Side-chain choices in a minibinder for an HdeA/HdeB family protein

The target is an HdeA/HdeB family protein from the Rhizobium/Agrobacterium group. Its binding site is built mostly from helices, with a few loop residues, and mixes nonpolar, polar and charged side chains.

Target sequence: MSGNFRNTLSFTQRVATMAVGIFLIAGNLEPAFAIDMESRALWAASAMAEADYHRSNPCKQWKVDEQAVKKVIAWSGRTLEELRASEDYKSQRDAIAGVARQYGADMTCDANGATFDVDEHDYGVLRHSGW

Starting minibinder, 85 residues: SLEEEVNGYNFTSPEDQAIVREIFSLIADSKSYEAQAKDLEKDIAEHPGEDEEAKEIIVKFYKKEAIYLAVLAKSAFEKLVAENQ

All structures and outcomes described here are computed, and none has been measured in an experiment. Each design makes one edit to the best design so far and is compared with it. An edit is carried forward only where this is stated.

What happens when we change the binder's leucine 26 to glutamate, in helix 2?

Prediction: The edit is expected to reduce affinity. Leucine only grazes the target's Tyr103, and with glutamate the binder cannot be placed reliably. A charge may be costly where a nonpolar side chain lies near an aromatic ring.

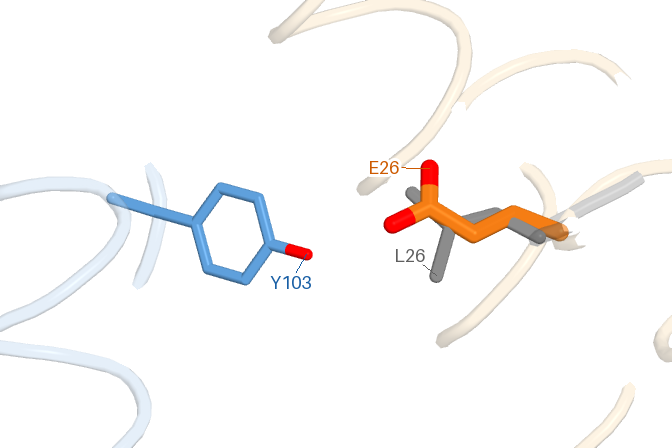
Leucine 26 to glutamate, overlaid on the earlier pose near target Tyr103, with the old side chain gray, the new one orange and target residues blue. Here and below, any dashes link polar atoms that lie close in one sampled model; only those that persist from model to model count as bonds in the text.

What about isoleucine 58 to alanine, in the binder's helix 3?

Prediction: This design is predicted to bind more tightly, and Ala58 is carried forward. Isoleucine rests against the target's Ile22 and Phe23, whereas alanine makes no lasting contact. Losing contacts does not explain a gain, though the smaller side chain might let the helix settle more comfortably.

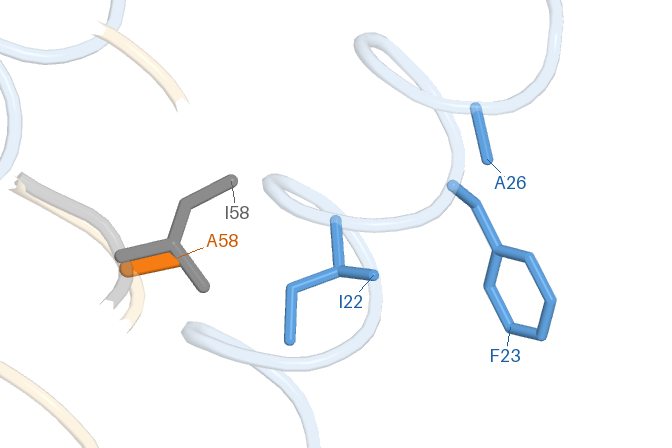
Isoleucine 58 to alanine, with target Ile22, Phe23 and Ala26.

How does the binder respond to glutamate 53 to arginine, also in helix 3?

Prediction: Predicted affinity falls sharply. Glutamate lies against the target's Asp36, a like charge, but forms a salt bridge with its Arg40. The arginine design has no dependable bound structure. Reversing the charge plausibly turns that bridge into a repulsion, outweighing any attraction to Asp36.

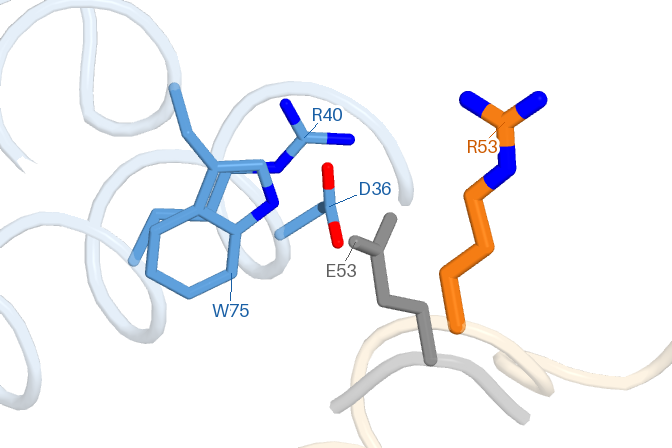
Glutamate 53 to arginine, with target Asp36, Arg40 and Trp75.

Further along that helix, what comes of changing lysine 64 to leucine?

Prediction: The edit is predicted to be very damaging. Lysine lies against the target's Trp43, Thr115 and Phe116, and leucine leaves the binder's placement uncertain. Those rings might seem to invite leucine, but it lacks lysine's reach and positive charge, either of which could matter beside aromatic residues.

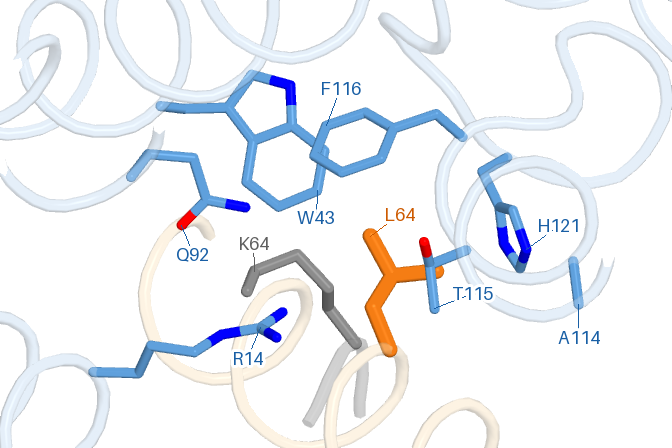
Lysine 64 to leucine, overlaid on the earlier pose, with target residues including Trp43, Thr115 and Phe116.

Suppose we change serine 75 to valine, late in the binder's helix 3?

Prediction: This is expected to reduce affinity greatly. Serine fits against the target's Met107, while the valine design yields no trustworthy complex. Valine is bulkier and branches close to the backbone, so it may crowd this spot or suit the helix poorly.

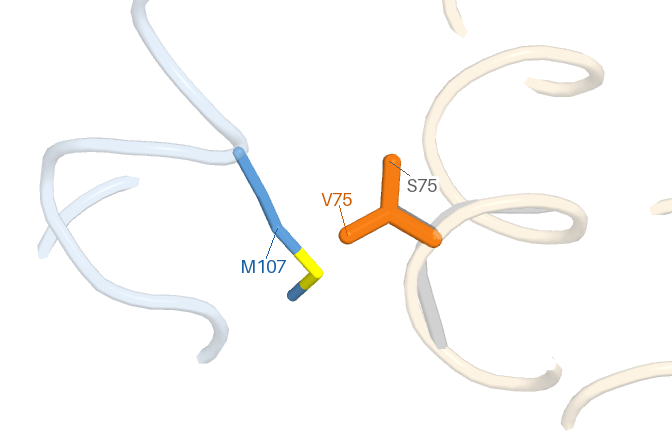
Serine 75 to valine, overlaid on the earlier pose beside target Met107.

What if the binder keeps its charge, with lysine 64 to arginine?

Prediction: The design is predicted to bind more weakly, though the loss is smaller than with leucine. Lysine's fit against the target's Trp43, Thr115 and Phe116 gives way to an uncertain arrangement. Together, the two edits suggest that length or charge helps, and that lysine's slim tip fits better than arginine's broad one.

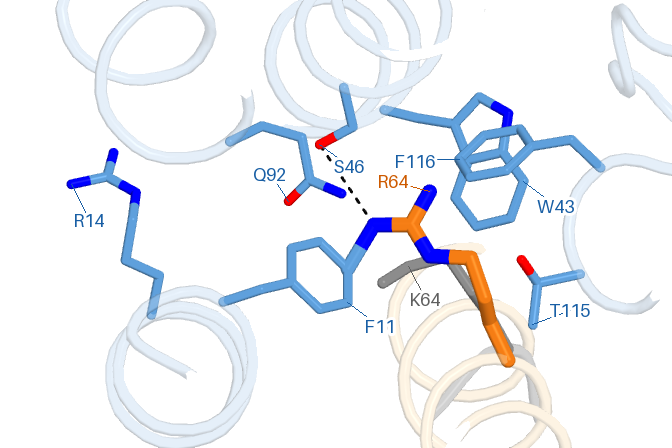
Lysine 64 to arginine, with target residues including Trp43, Gln92, Thr115 and Phe116.

How does tyrosine 68 to histidine, an exchange of rings in the binder's helix 3, turn out?

Prediction: It is predicted to diminish binding severely. Tyrosine contacts the target's Val99, Ala111, Asn112 and Thr115, and hydrogen-bonds to Asn112. No reliable pose emerges with histidine, whose smaller, more polar ring probably cannot cover the same surface or reach as far as tyrosine's hydroxyl.

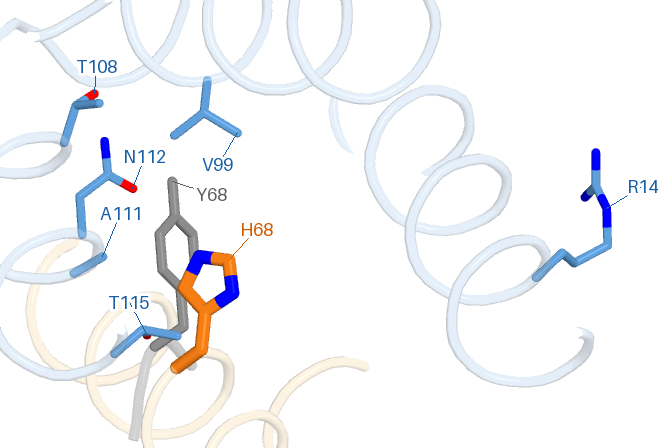
Tyrosine 68 to histidine, with target residues including Val99, Ala111, Asn112 and Thr115.

Near the start of the same helix, what does alanine 54 to leucine do?

Prediction: Predicted affinity falls steeply. Alanine sits against the target's Ile35, and a backbone hydrogen bond links it to the target's Asp36. With leucine the docking is unresolved. The chains approach closely here, so a larger side chain may force them apart.

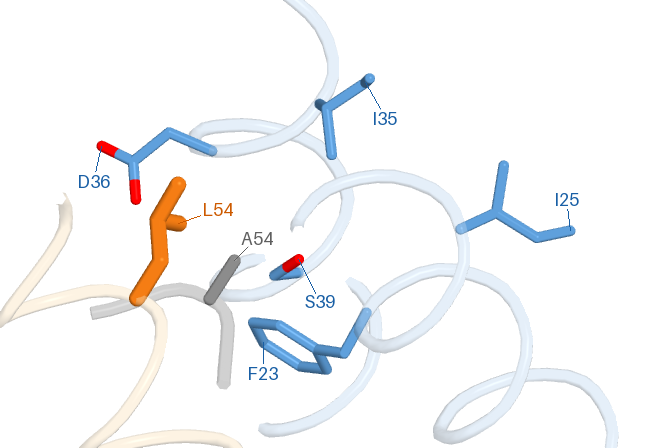
Alanine 54 to leucine, with target residues including Ile35, Asp36 and Ser39.

One turn along, what should we expect from isoleucine 57 to aspartate?

Prediction: The design is predicted to bind far more weakly. Isoleucine nestles against the target's Ser39, Arg40 and Trp75, and the aspartate design finds no convincing position. Any attraction to Arg40 apparently fails to repay the loss of nonpolar surface and the cost of burying a charge.

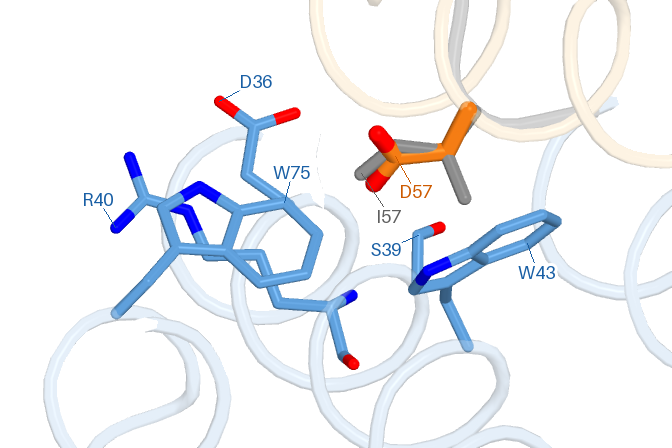
Isoleucine 57 to aspartate, overlaid on the earlier pose, with target residues including Ser39, Arg40 and Trp75.

Back in the binder's helix 2, how does leucine 26 to isoleucine fare?

Prediction: The edit is predicted to be damaging. Leucine leans on the target's Tyr103, while isoleucine meets its Leu9 instead, and the binder's Leu72 loses touch with target Ala111. The two side chains are isomers, so shape seems to matter here as well as hydrophobicity.

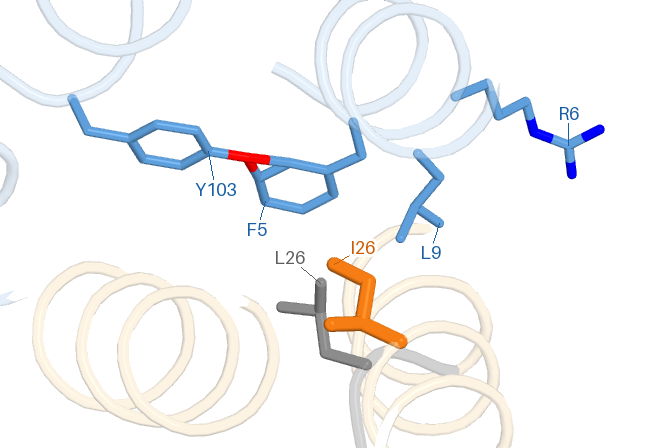
Leucine 26 to isoleucine, with target Phe5, Arg6, Leu9 and Tyr103.

And what of lysine 55 to arginine, in the binder's helix 3?

Prediction: Predicted affinity rises, and Arg55 joins Ala58 in the best design so far. Neither lysine nor arginine holds a contact with the target. The binder shifts, however, bringing its Leu26 and Leu72 against target Phe5 and its Glu53 against target Arg40. The benefit is presumably indirect, and the contacts do not show how the edit causes the shift.

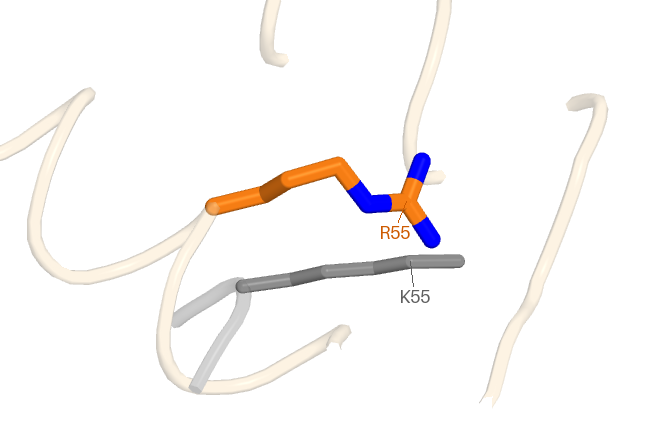
Lysine 55 to arginine, with no target residue near enough to draw.

What follows from removing a binder charge, with glutamate 53 to methionine?

Prediction: This is predicted to diminish binding greatly. Glutamate touches the target's Asp36 and Arg40, with a backbone hydrogen bond to the former and a salt bridge to the latter. Methionine gives no well-defined complex. Losing the bridge seems to cost more than relieving the repulsion from Asp36 saves.

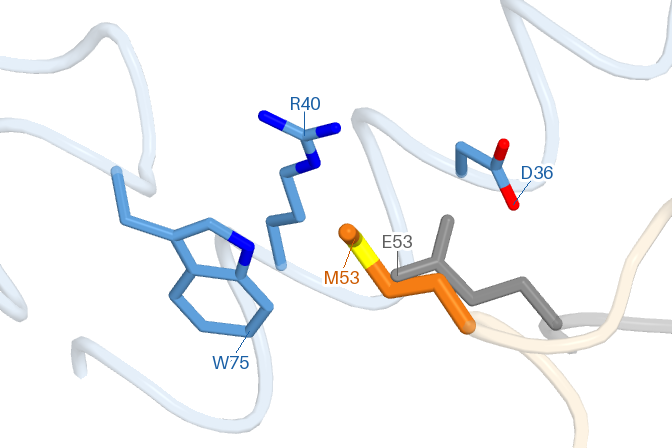
Glutamate 53 to methionine, with target Asp36, Arg40 and Trp75.

How does phenylalanine 61 to threonine, in the binder's helix 3, compare?

Prediction: The edit is expected to reduce affinity. Phenylalanine spans the target's Phe11, Thr12, Val15, Leu42 and Trp43, with a backbone hydrogen bond to Thr12, while threonine retains only Val15. The binder's Lys60 also loses its hydrogen bond to the backbone of target Asp122, and binder Leu72 leaves target Phe5 and Met107. New contacts, from binder Glu22 to target Phe5 and binder Leu69 to target Leu9, apparently cannot make up for the ring.

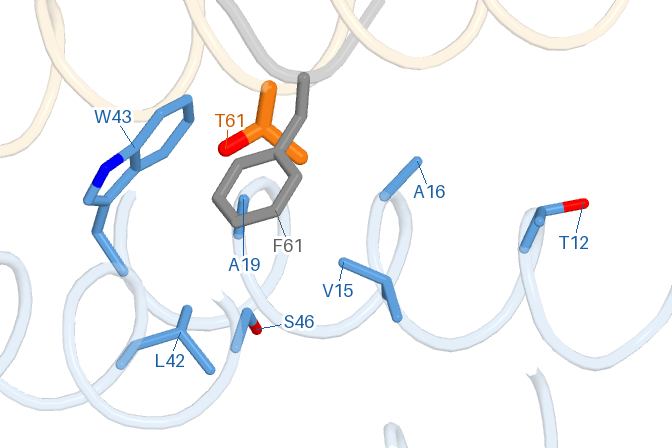
Phenylalanine 61 to threonine, with target residues including Thr12, Val15, Leu42 and Trp43.

What if we give the binder an aromatic side chain, changing glutamate 53 to tyrosine?

Prediction: Predicted affinity falls a long way. Tyrosine cannot reproduce glutamate's salt bridge with target Arg40, and the binder's position becomes doubtful. Positive, nonpolar and aromatic replacements all fare badly, which points to the negative charge as the useful feature, even beside target Asp36.

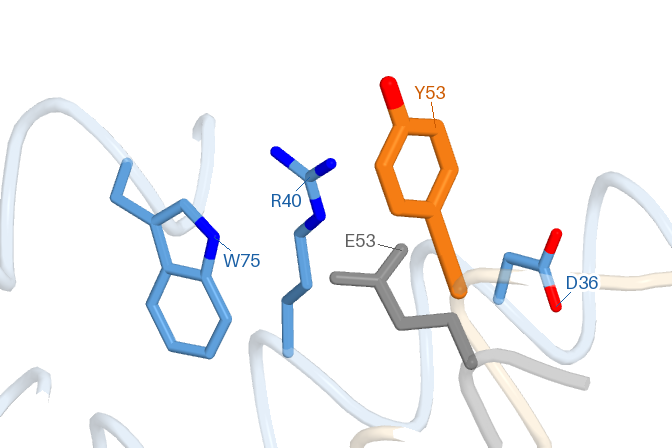
Glutamate 53 to tyrosine, with target Asp36, Arg40 and Trp75.

Where does leucine 26 to alanine leave the binder?

Prediction: It is predicted to bind much more weakly. Leucine now contacts both Phe5 and Tyr103 of the target, and with alanine there is no credible docking. A methyl group probably leaves a gap. Alongside the glutamate and isoleucine designs, this suggests a need for nonpolar bulk in leucine's particular shape.

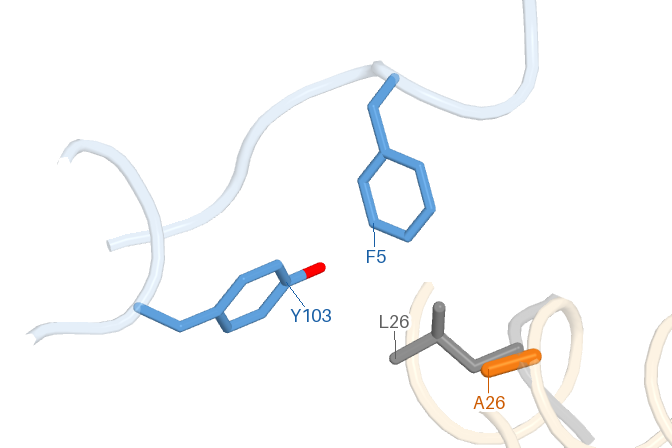
Leucine 26 to alanine, overlaid on the earlier pose, with target Phe5 and Tyr103.

In the binder's loop before helix 3, what is the effect of aspartate 51 to phenylalanine?

Prediction: The edit is predicted to boost binding, and Phe51 is kept. Aspartate only brushes the target's Ala32, Ile35 and Asp36, whereas phenylalanine settles onto Ala32 and Ile35. The ring likely helps by covering this nonpolar patch, and removing a negative charge near Asp36 may contribute.

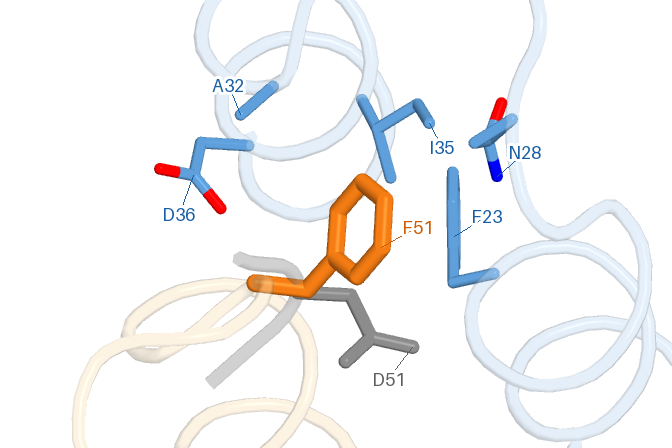
Aspartate 51 to phenylalanine, with target residues including Ala32, Ile35 and Asp36.

What does a charge reversal in the binder's helix 2, glutamate 22 to arginine, bring?

Prediction: Predicted affinity falls. Glutamate forms a salt bridge with the target's Arg6 and a hydrogen bond with its Tyr103. Arginine merely rests on Tyr103, and the binder's Ser25 loses its hydrogen bond to Arg6. Two positive side chains facing each other probably disturb this polar network.

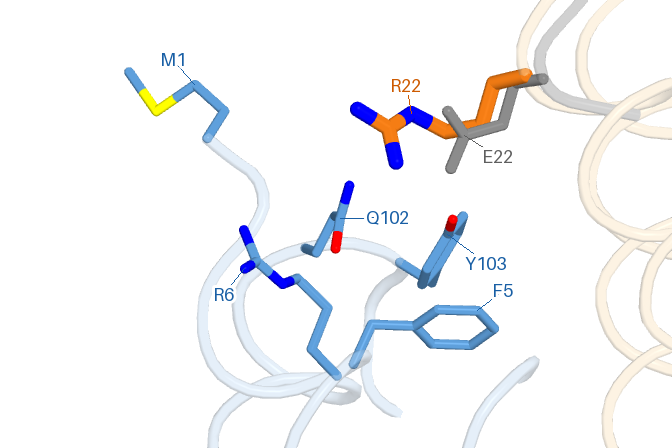
Glutamate 22 to arginine, with target residues including Arg6, Gln102 and Tyr103.

Further along helix 2, how about tyrosine 33 to leucine?

Prediction: This edit is predicted to diminish binding. Tyrosine reaches the target's Gln13, while leucine has no persistent partner. The binder also shifts, and its Ser25 no longer hydrogen-bonds to target Arg6. The longer aromatic side chain may help steady this part of the interface.

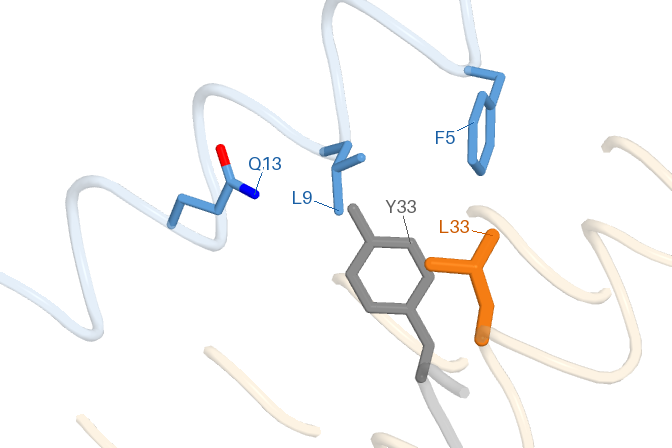
Tyrosine 33 to leucine, with target Phe5, Leu9 and Gln13.

What happens with alanine 76 to leucine, late in the binder's helix 3?

Prediction: The edit is expected to enhance affinity, and Leu76 is kept. Both side chains only skim the target's Tyr103 and Met107, and the hydrogen bond from binder Ser25 to target Arg6 is lost, so the contacts do not explain the gain. That bond also disappears in the previous two designs, which cautions against blaming their outcomes on it alone.

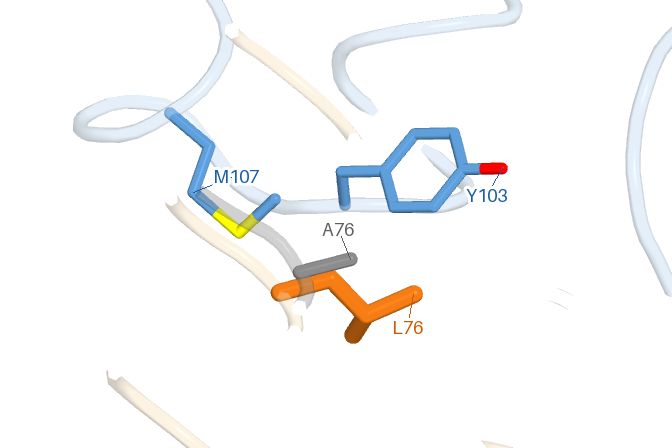
Alanine 76 to leucine, with target Tyr103 and Met107.

The best design overall combines isoleucine 58 to alanine, lysine 55 to arginine, aspartate 51 to phenylalanine and alanine 76 to leucine. It is predicted to bind far more tightly than the starting design, and its interface is modelled with confidence.

Final sequence: SLEEEVNGYNFTSPEDQAIVREIFSLIADSKSYEAQAKDLEKDIAEHPGEFEEAREIAVKFYKKEAIYLAVLAKSLFEKLVAENQ

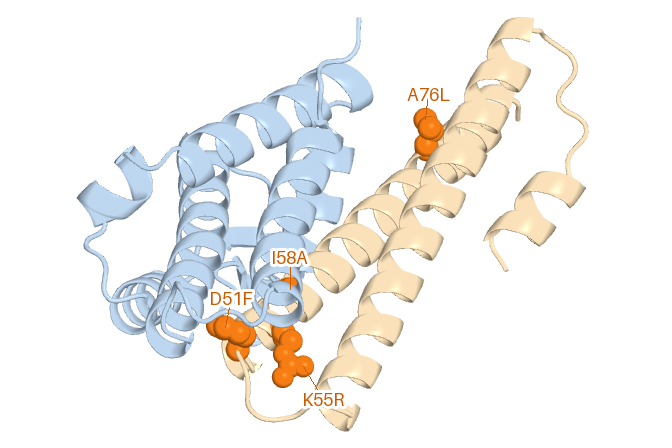
The whole final complex, with the target pale blue, the binder pale orange and the side chains that differ from the start as orange spheres.

So what does this target want from a binder? The predictions favor an interface carried mainly by the binder's helix 3. At its start, they favor a negative Glu53 paired with target Arg40, a small Ala54 against target Ile35, and a nonpolar Ile57 against target Ser39, Arg40 and Trp75. In the preceding loop, they favor the ring of Phe51 over target Ala32 and Ile35.

In the middle of the helix, the preferred side chains are an aromatic Phe61 on target Leu42 and Trp43, a long, positive Lys64 on target Trp43, Thr115 and Phe116, and Tyr68 with its hydrogen bond to target Asn112. Further on, a small Ser75 suits target Met107. The binder's Lys60, Ile67, Val71 and Leu72 also line the interface, but no edit tests them. In helix 2, the predictions favor keeping Leu26, Tyr33 and the acidic Glu22, which in the final design hydrogen-bonds to target Gln102 and Tyr103. They also favor Arg55, Ala58 and Leu76 in the binder, although these have little or no direct contact with the target.

The predictions argue against removing the binder's negative charge at 53 or reversing it at 22, adding bulk at 54 or 75, putting an acid at 26 or 57, and trading the aromatic residues at 33, 61 or 68 for smaller ones. Even conservative exchanges at 26 and 64 lower predicted affinity, so the exact shape of a side chain appears to count along with its chemical class.